Shaping a nanobody against a SnoaL-like domain

A protein surface made of strands and loops poses an awkward chemical problem. Its exposed backbone groups need hydrogen-bond partners to replace water, while the aromatic and charged side chains around them call for greasy surfaces and opposite charges. The site studied here, on a SnoaL-like domain-containing protein from a Deltaproteobacteria bacterium, offered this mixture, bordered by helical residues. Every structure and binding outcome described below was computed, and none was measured.

Target sequence: MVPARSSTREPAMKQNDTSERNKAIVRALYEAYNRRDYEAAFAHKAEDYTIEVTGTSWVSGRFQGRDYVRHELLPRVFPEGVTFRLRNLVAEGDVVMAEWENEAHRGGSVYRGRAVEVFEFDGDKIKRVRAYVDPAPQMAFFGEQPPASR

Starting nanobody: QVQLQESGGGLVQAGGSLRLSCAASGRTFNLNTMGWFRQAPGKEREFVTAIRWFDGITNYADSVKGRFTISRDNAKNTAYLQMNSLKPEDTAVYYCAGITFGFRLKEEYVDYWGQGTQVTVSS

Predicted complex (target, then binder):
Amino acid sequence: MVPARSSTREPAMKQNDTSERNKAIVRALYEAYNRRDYEAAFAHKAEDYTIEVTGTSWVSGRFQGRDYVRHELLPRVFPEGVTFRLRNLVAEGDVVMAEWENEAHRGGSVYRGRAVEVFEFDGDKIKRVRAYVDPAPQMAFFGEQPPASR
Amino acid sequence: QVQLQESGGGLVQAGGSLRLSCAASGRTFNLNTMGWFRQAPGKEREFVTAIRWFDGITNYADSVKGRFTISRDNAKNTAYLQMNSLKPEDTAVYYCAGITFGFRLKEEYVDYWGQGTQVTVSS
């Protein structure tokens, strides 16, 4: 007769340590954004990480590459930086979910957004991000097309 | 950085069907919207259809709604245009188009163009 109990499972302490480590990485990421320290903000993102931003505005879509997002995308979307206020941070295994509000200034106007951002980890590196952004303020501020460039 | 290559054009009788393909290569992950424009002889190039890659939102010109269907094969980085119930006024060079940002395909915002493929619909 096969025993009623399951066999060996991973210790709860090890799984809790992983979740707490991942949450600490994500919390530090937002703190780094808030002080404009982009080296720190991107330190735990994998070189080939991807980000998906929901909505139908010009900032919405899928993008790949830590260096691309840091040096090309972020300055175009938030040329004067972005500030986050973290509401809730929860984790399960390699997944962290962060609920926040953000604020960005752009040419004398102010964007105020809210979202849930989902981080998928591979080890201690963020591999995939999905930002579920409130589409109404996003569309109202950003519109369908990027600003005319040079 | 992104190359677009069309195929599938040709000559077809009115009421017939054609399927165009547009294969994207290069830095395709950041190519968020693809679609088609067309240019008939003596006319300006006009929007036909677009699809946004990550959520599949589609948009069609009124003149082709119900007859044309755009789709995407993510694994092949290829967009398809199924053209049914073709009419002589659909005769044009069809250009695949792509943009990095946004989902509204307007000629002035297109980042990448294919070379075009001829579609001729005889009566």
């Amino acid at each position: 007769m096969v025993p009623a109990r399951s066999s060996t499972r991973e210790p709860a302490m090890k799984q809790n340590d992983t979740s707490e480590r991942n949450k600490a990485i994500v919390r530090a990421l937002y703190e780094a954004y808030n002080r404009r320290d982009y080296e720190a903000a991107f330190a735990h993102k994998a070189e080939d990480y991807t980000i998906e931003v929901t909505g139908t505005s010009w900032v919405s879509g899928r993008f790949q590459g830590r260096d691309y997002v840091r040096h090309e995308l972020l300055p175009r979307v938030f040329p004067e930086g972005v500030t986050f206020r973290l509401r809730n941070l929860v984790a399960e295994g390699d997944v962290v979910m962060a609920e926040w509000e953000n604020e960005a200034h752009r040419g004398g106007s102010v964007y105020r957004g809210r979202a849930v951002e989902v981080f998928e980890f591979d080890g201690d590196k963020i591999k995939r991000v999905r930002a579920y952004v409130d589409p109404a303020p996003q569309m109202a501020f950003f519109g369908e097309q990027p600003p005319a460039s040079r | 950085q992104v190359q677009l290559q069309e195929s599938g054009g040709g000559l077809v009788q009115a009421g017939g069907s054609l399927r165009l393909s547009c294969a994207a290569s290069g830095r395709t992950f950041n190519l968020n919207t693809m679609g088609w424009f067309r240019q008939a002889p003596g006319k300006e190039r006009e929007f036909v259809t677009a699809i946004r890659w990550f959520d599949g939102i589609t948009n069609y010109a009124d003149s082709v709604k119900g007859r044309f269907t755009i789709s995407r094969d993510n694994a092949k980085n290829t967009a398809y245009l199924q053209m049914n119930s073709l009419k002589p006024e659909d005769t044009a060079v069809y250009y695949c188009a792509g943009i990095t940002f946004g989902f509204r395909l307007k000629e002035e915002y297109v980042d990448y163009w294919g070379q075009g493929t001829q579609v001729t619909v005889s009566s």

Residues were numbered sequentially along each chain, without an antibody numbering scheme. The nanobody's first binding loop, CDR1, lay along the target's Arg62 to Gln64 strand. CDR2 met the region around target Gly55 and Gly61, and CDR3 reached from target Trp58 to Glu144 and Gln145. Each round altered the reference, meaning the best design so far, and all substitutions were in the binder.

Round 1 made Asn30Leu in CDR1, which was predicted to be harmless. Asn30 had hydrogen-bonded to the backbone of target Gln64 and rested against Tyr68. Leucine kept only the Tyr68 contact. Binder Phe29 also lost contacts, while binder Asn32 gained a hydrogen bond to the target's Ser60 backbone, which may have compensated. The starting design remained the reference.

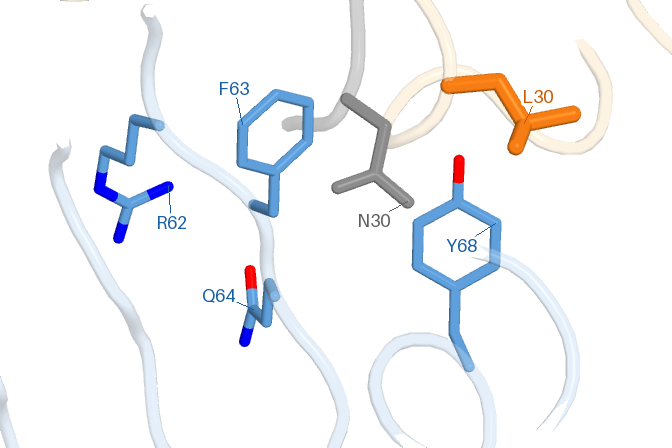
Asn30Leu near target Gln64 and Tyr68, with the old side chain in gray, the new one in orange and target residues in blue. In every panel, a dashed line is a polar contact in that particular model; some don't hold up in repeat predictions, and the text doesn't count them.

Round 2 paired Arg52His in CDR2 with Phe101Trp in CDR3, and predicted affinity was far lower. Arg52 had hydrogen-bonded to the backbone of target Gly55 and touched Thr56, while Phe101 had nestled among target Trp58, Phe63, Leu73 and Arg76. The variant could not be placed reliably on the target. Histidine may have been too short, or tryptophan too bulky, and the pair was dropped.

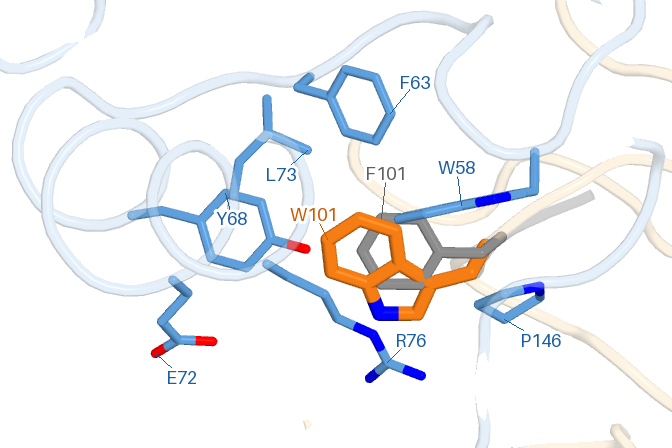
Phe101Trp among target Trp58, Phe63, Leu73 and Arg76.

In round 3, Arg52Gln alone was predicted to be very harmful, and it too was discarded. No dependable binding geometry emerged. Glutamine can donate hydrogen bonds, but it is shorter than arginine and uncharged, so reach or charge probably mattered at the target's Gly55 loop.

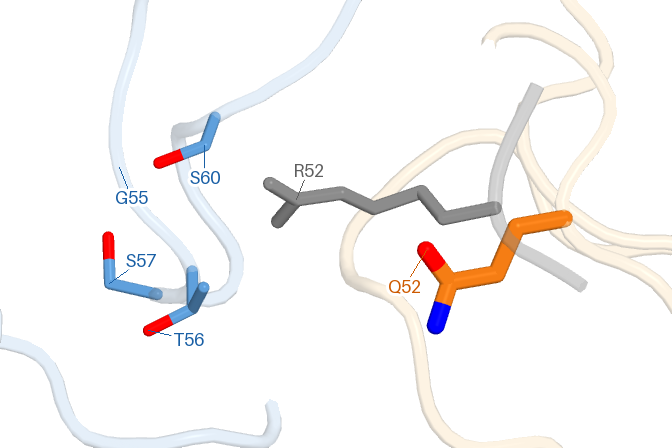
Arg52Gln beside target Gly55 and Thr56.

With Phe101Leu/Gly102Val in round 4, the modelled interaction got much weaker, and the reference stood. Leucine removed the ring that had lain against target Trp58 and Phe63. Valine added a branched side chain where glycine had only grazed target Trp58 and Glu144. Either could explain why the complex became uncertain.

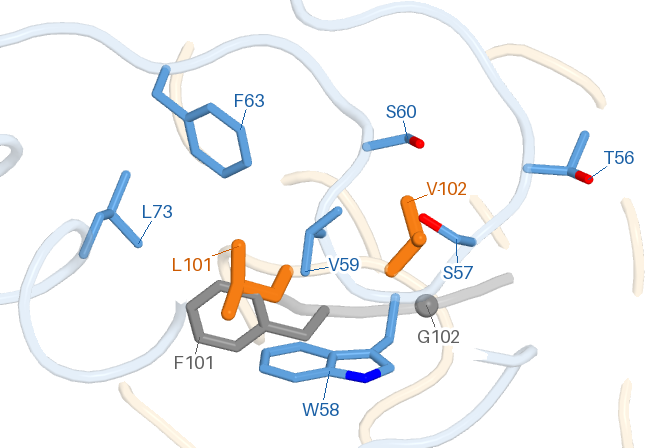
Phe101Leu/Gly102Val near target Trp58, Phe63 and Leu73.

Round 5 introduced Phe29Thr/Tyr109Gln, which was predicted to boost binding greatly and became the reference. In CDR1, Phe29 had spread across target Thr50, Arg62, Phe63 and Gln64, whereas threonine touched only Gln64. In CDR3, Gln109 kept tyrosine's contact with target Gln145 and added Pro146. Binder Asn32 lost touch with target Gly61, and the framework's Arg72 no longer sat close to target Arg62. Relief of that like-charge repulsion may have helped, though this round could not divide the credit between the substitutions.

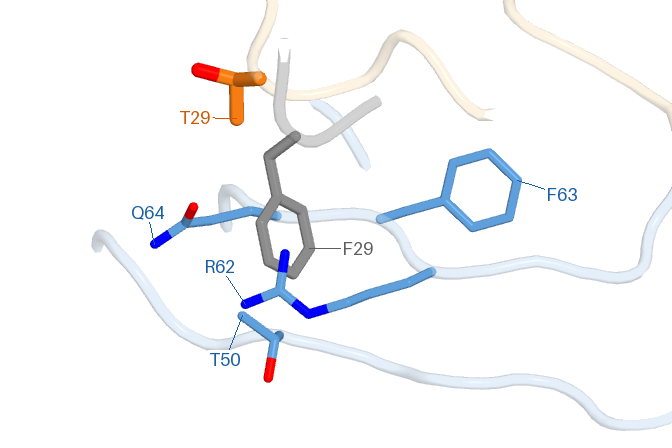
Phe29Thr beside target Thr50, Arg62, Phe63 and Gln64.

Round 6 restored tyrosine with Gln109Tyr, and predicted affinity was lower. Tyrosine touched target Gln145 but not Pro146, and binder Asn32 lost its hydrogen bond to the target's Arg62 backbone. Glutamine therefore appeared to contribute in this background, and it was kept.

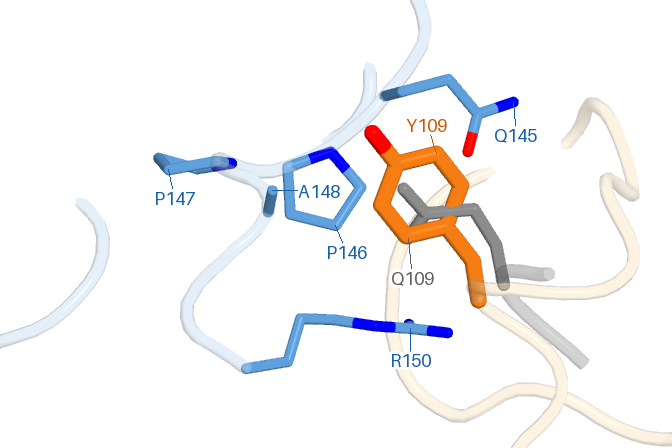
Gln109Tyr near target Gln145 and Pro146.

The Gly102Phe variant of round 7 was expected to be a much weaker binder and was set aside. In the reference, Gly102 made a backbone-to-backbone hydrogen bond with target Trp58, while the variant had no trustworthy placement. Such a close approach probably left no room for a ring, or required a backbone shape that glycine adopts most easily.

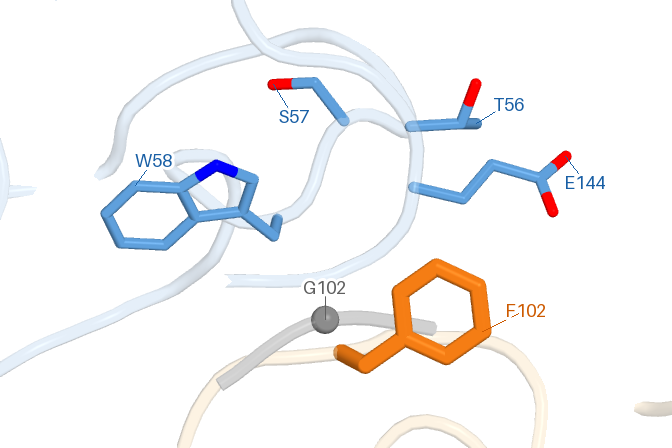
Gly102Phe near target Ser57, Trp58 and Glu144.

Round 8 combined Asn30Arg/Arg52Thr, which was predicted to diminish binding sharply, leaving the reference unchanged. Asn30 had touched target Phe63 and Tyr68 and bonded to the Gln64 backbone, and Arg52 had bonded to the target's Gly55 backbone. The new contacts could not be established. Given round 3, losing Arg52 may have been enough, so little could be learned about arginine at position 30.

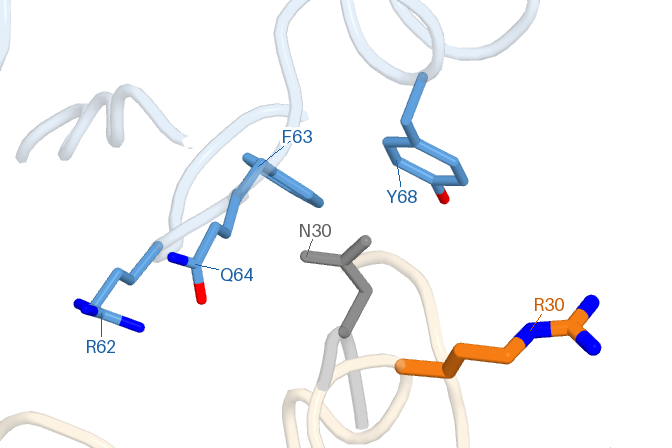
Asn30Arg, laid onto the earlier design's pose, near target Phe63, Gln64 and Tyr68.

Round 9 made Asn32Gln in CDR1, and the modelled interaction got much stronger. Glutamine preserved the hydrogen bond to the backbone of target Arg62 and also settled against Phe63. Its extra methylene plausibly let one side chain serve both the polar backbone and the aromatic ring. This design became the reference.

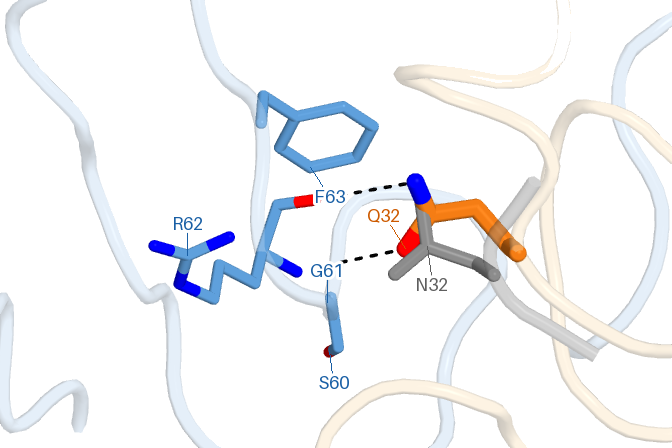
Asn32Gln beside target Arg62 and Phe63.

For Ile57Leu/Gln109Tyr in round 10, predicted affinity was higher, and both substitutions were carried forward. Binder position 57, in CDR2, only brushed target Thr56 with either side chain. Gln109 had by now been touching only target Gln145, whereas tyrosine lay against both Glu144 and Gln145 and hydrogen-bonded to Glu144. Binder Phe101 gave up target Leu73 but gained Pro146 and a backbone hydrogen bond to Gln145. The salt bridge to target Glu144 passed from binder Arg104 to Lys106, which lost its Gln145 contact.

Tyrosine had been predicted to be harmful here in round 6, but Gln32 and Leu57 were now present. Its value may have depended on those surroundings, and neither substitution could be credited alone.

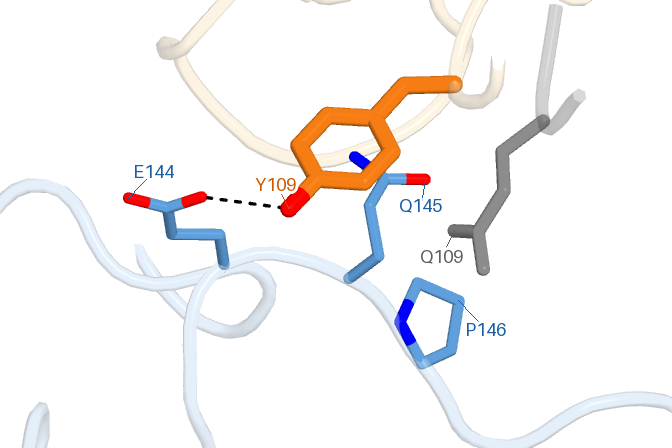
Gln109Tyr beside target Glu144, Gln145 and Pro146.

Round 11 tested Tyr109Trp, and predicted affinity was essentially unchanged. Tryptophan still covered target Glu144 and Gln145 but lacked the hydrogen bond, and the Glu144 salt bridge returned from binder Lys106 to Arg104. That hydrogen bond thus seemed dispensable when another ring took tyrosine's place. The reference kept Tyr109.

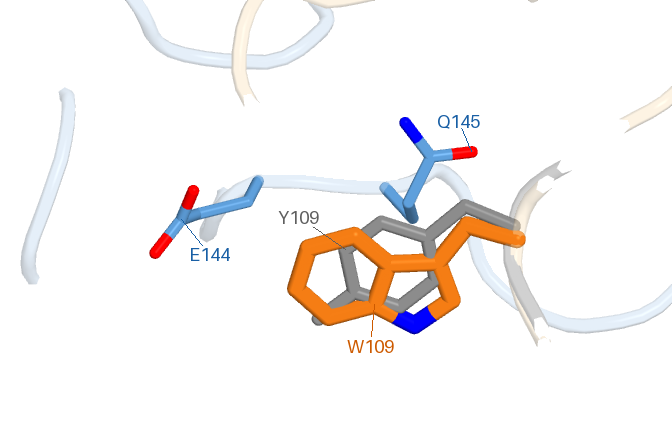
Tyr109Trp beside target Glu144 and Gln145.

In round 12, Asn30Lys/Arg104Ile was predicted to be harmful and was not adopted. Lysine found no lasting partner where Asn30 had engaged the target's Gln64 backbone and Tyr68, and neighboring Thr29 lost its Gln64 contact. Isoleucine still touched target Glu144, as Arg104 had, but without a complementary charge. The contacts pointed toward a loosened CDR1, although either substitution could have contributed.

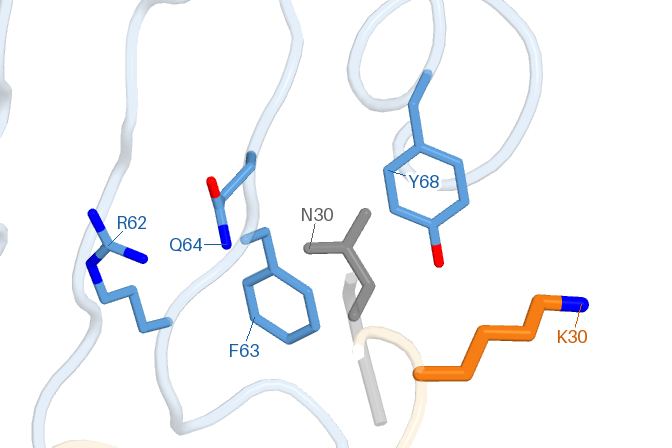
Asn30Lys near target Gln64 and Tyr68.

Round 13 made Gly102Tyr, and the modelled interaction got far weaker, so glycine stayed. It had lightly skimmed target Ser57, Trp58, Glu144 and Gln145, and with tyrosine no convincing complex formed. As with phenylalanine and perhaps valine, a side chain probably crowded this space or distorted the loop.

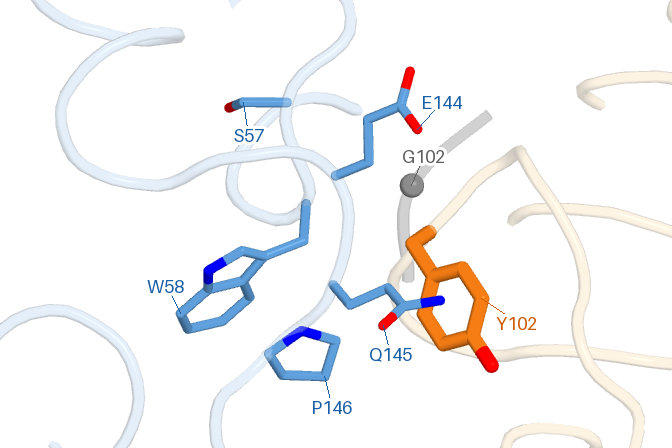
Gly102Tyr among target Ser57, Trp58, Glu144 and Gln145.

Gln32Glu, in round 14, was predicted to diminish binding severely and was rejected. Gln32 had bonded to the target's Arg62 backbone and touched Phe63, while the variant's position was uncertain. Glutamate has nearly the same shape, but its charged side chain cannot donate a hydrogen bond. It may have faced a backbone carbonyl it could not satisfy, despite the positive side chain of Arg62 nearby.

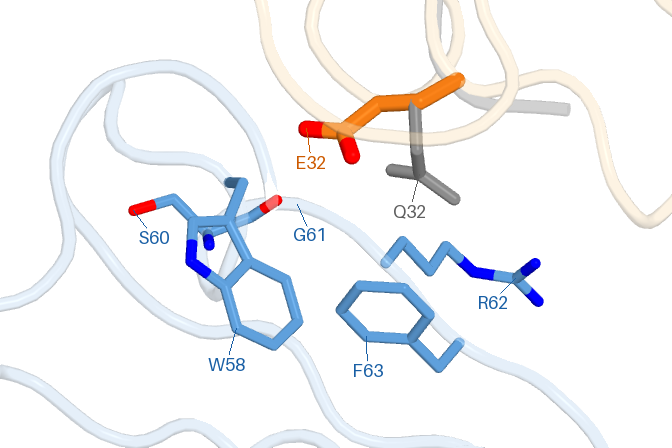
Gln32Glu, laid onto the earlier design's pose, near target Arg62 and Phe63.

Round 15 joined Arg27Ile/Gln32Tyr in CDR1, giving a design expected to be a far weaker binder, which was not kept. Its placement was again unreliable. Arg27 had made no persistent target contact, so suspicion fell on exchanging Gln32's flexible amide for a rigid ring beside target Arg62 and Phe63. An indirect effect of Arg27Ile remained possible.

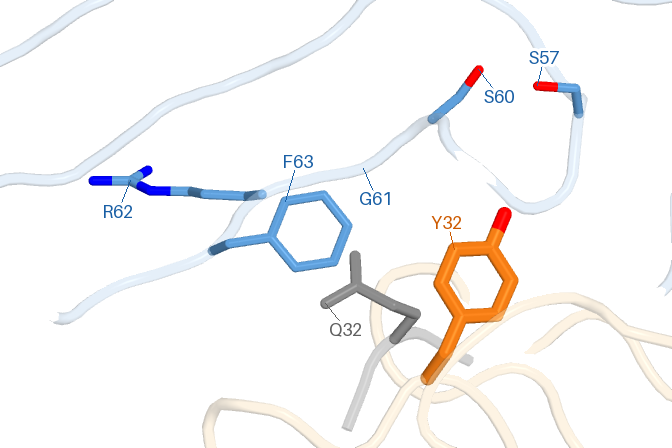
Gln32Tyr near target Arg62 and Phe63.

The best design overall came from round 10 and carried Phe29Thr/Asn32Gln/Ile57Leu, with position 109 back at its original tyrosine. Its interface was modelled with confidence, and its predicted affinity was far higher than that of the starting nanobody.

Final nanobody: QVQLQESGGGLVQAGGSLRLSCAASGRTTNLQTMGWFRQAPGKEREFVTAIRWFDGLTNYADSVKGRFTISRDNAKNTAYLQMNSLKPEDTAVYYCAGITFGFRLKEEYVDYWGQGTQVTVSS

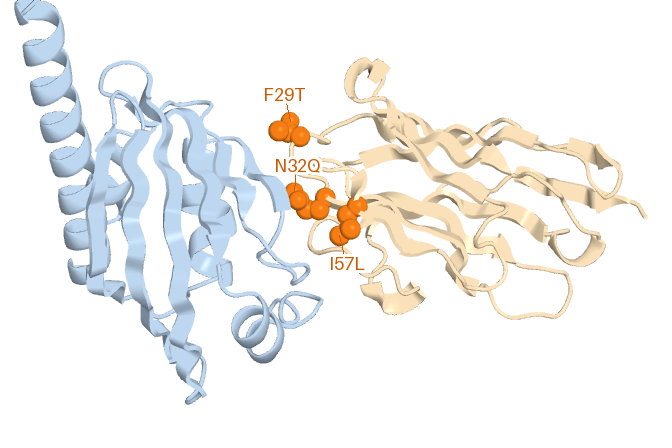
The final complex, with the target in pale blue, the binder in pale orange and side chains that differ from the start as orange spheres.

Along the target's Arg62 to Gln64 strand, the predictions favored compact or flexible neutral side chains. Glutamine at binder position 32 was the clearest gain, meeting both the Arg62 backbone and Phe63. Position 30 accepted asparagine or leucine against target Tyr68, and threonine served at 29, though it was introduced with a partner. In CDR2, they favored keeping Arg52 for the target's Gly55 backbone. Binder Phe54 lay against target Glu52, Gly61 and Arg62 but was never varied.

In CDR3, the favored design held Phe101 against target Trp58, Phe63, Arg76 and Pro146, followed by glycine at 102 and the untested Phe103 on target Thr56. Near target Glu144 it offered the positive charges of Arg104 and Lys106, with tyrosine or tryptophan doing equally well at 109, although glutamine was preferred there in an earlier background. The predictions argued most clearly against shortening Arg52, adding bulk at 102 and placing an acid at 32. Tyrosine at 32, long basic residues at 30 and replacements for Phe101 or Arg104 also fared poorly, but were seen only alongside other substitutions.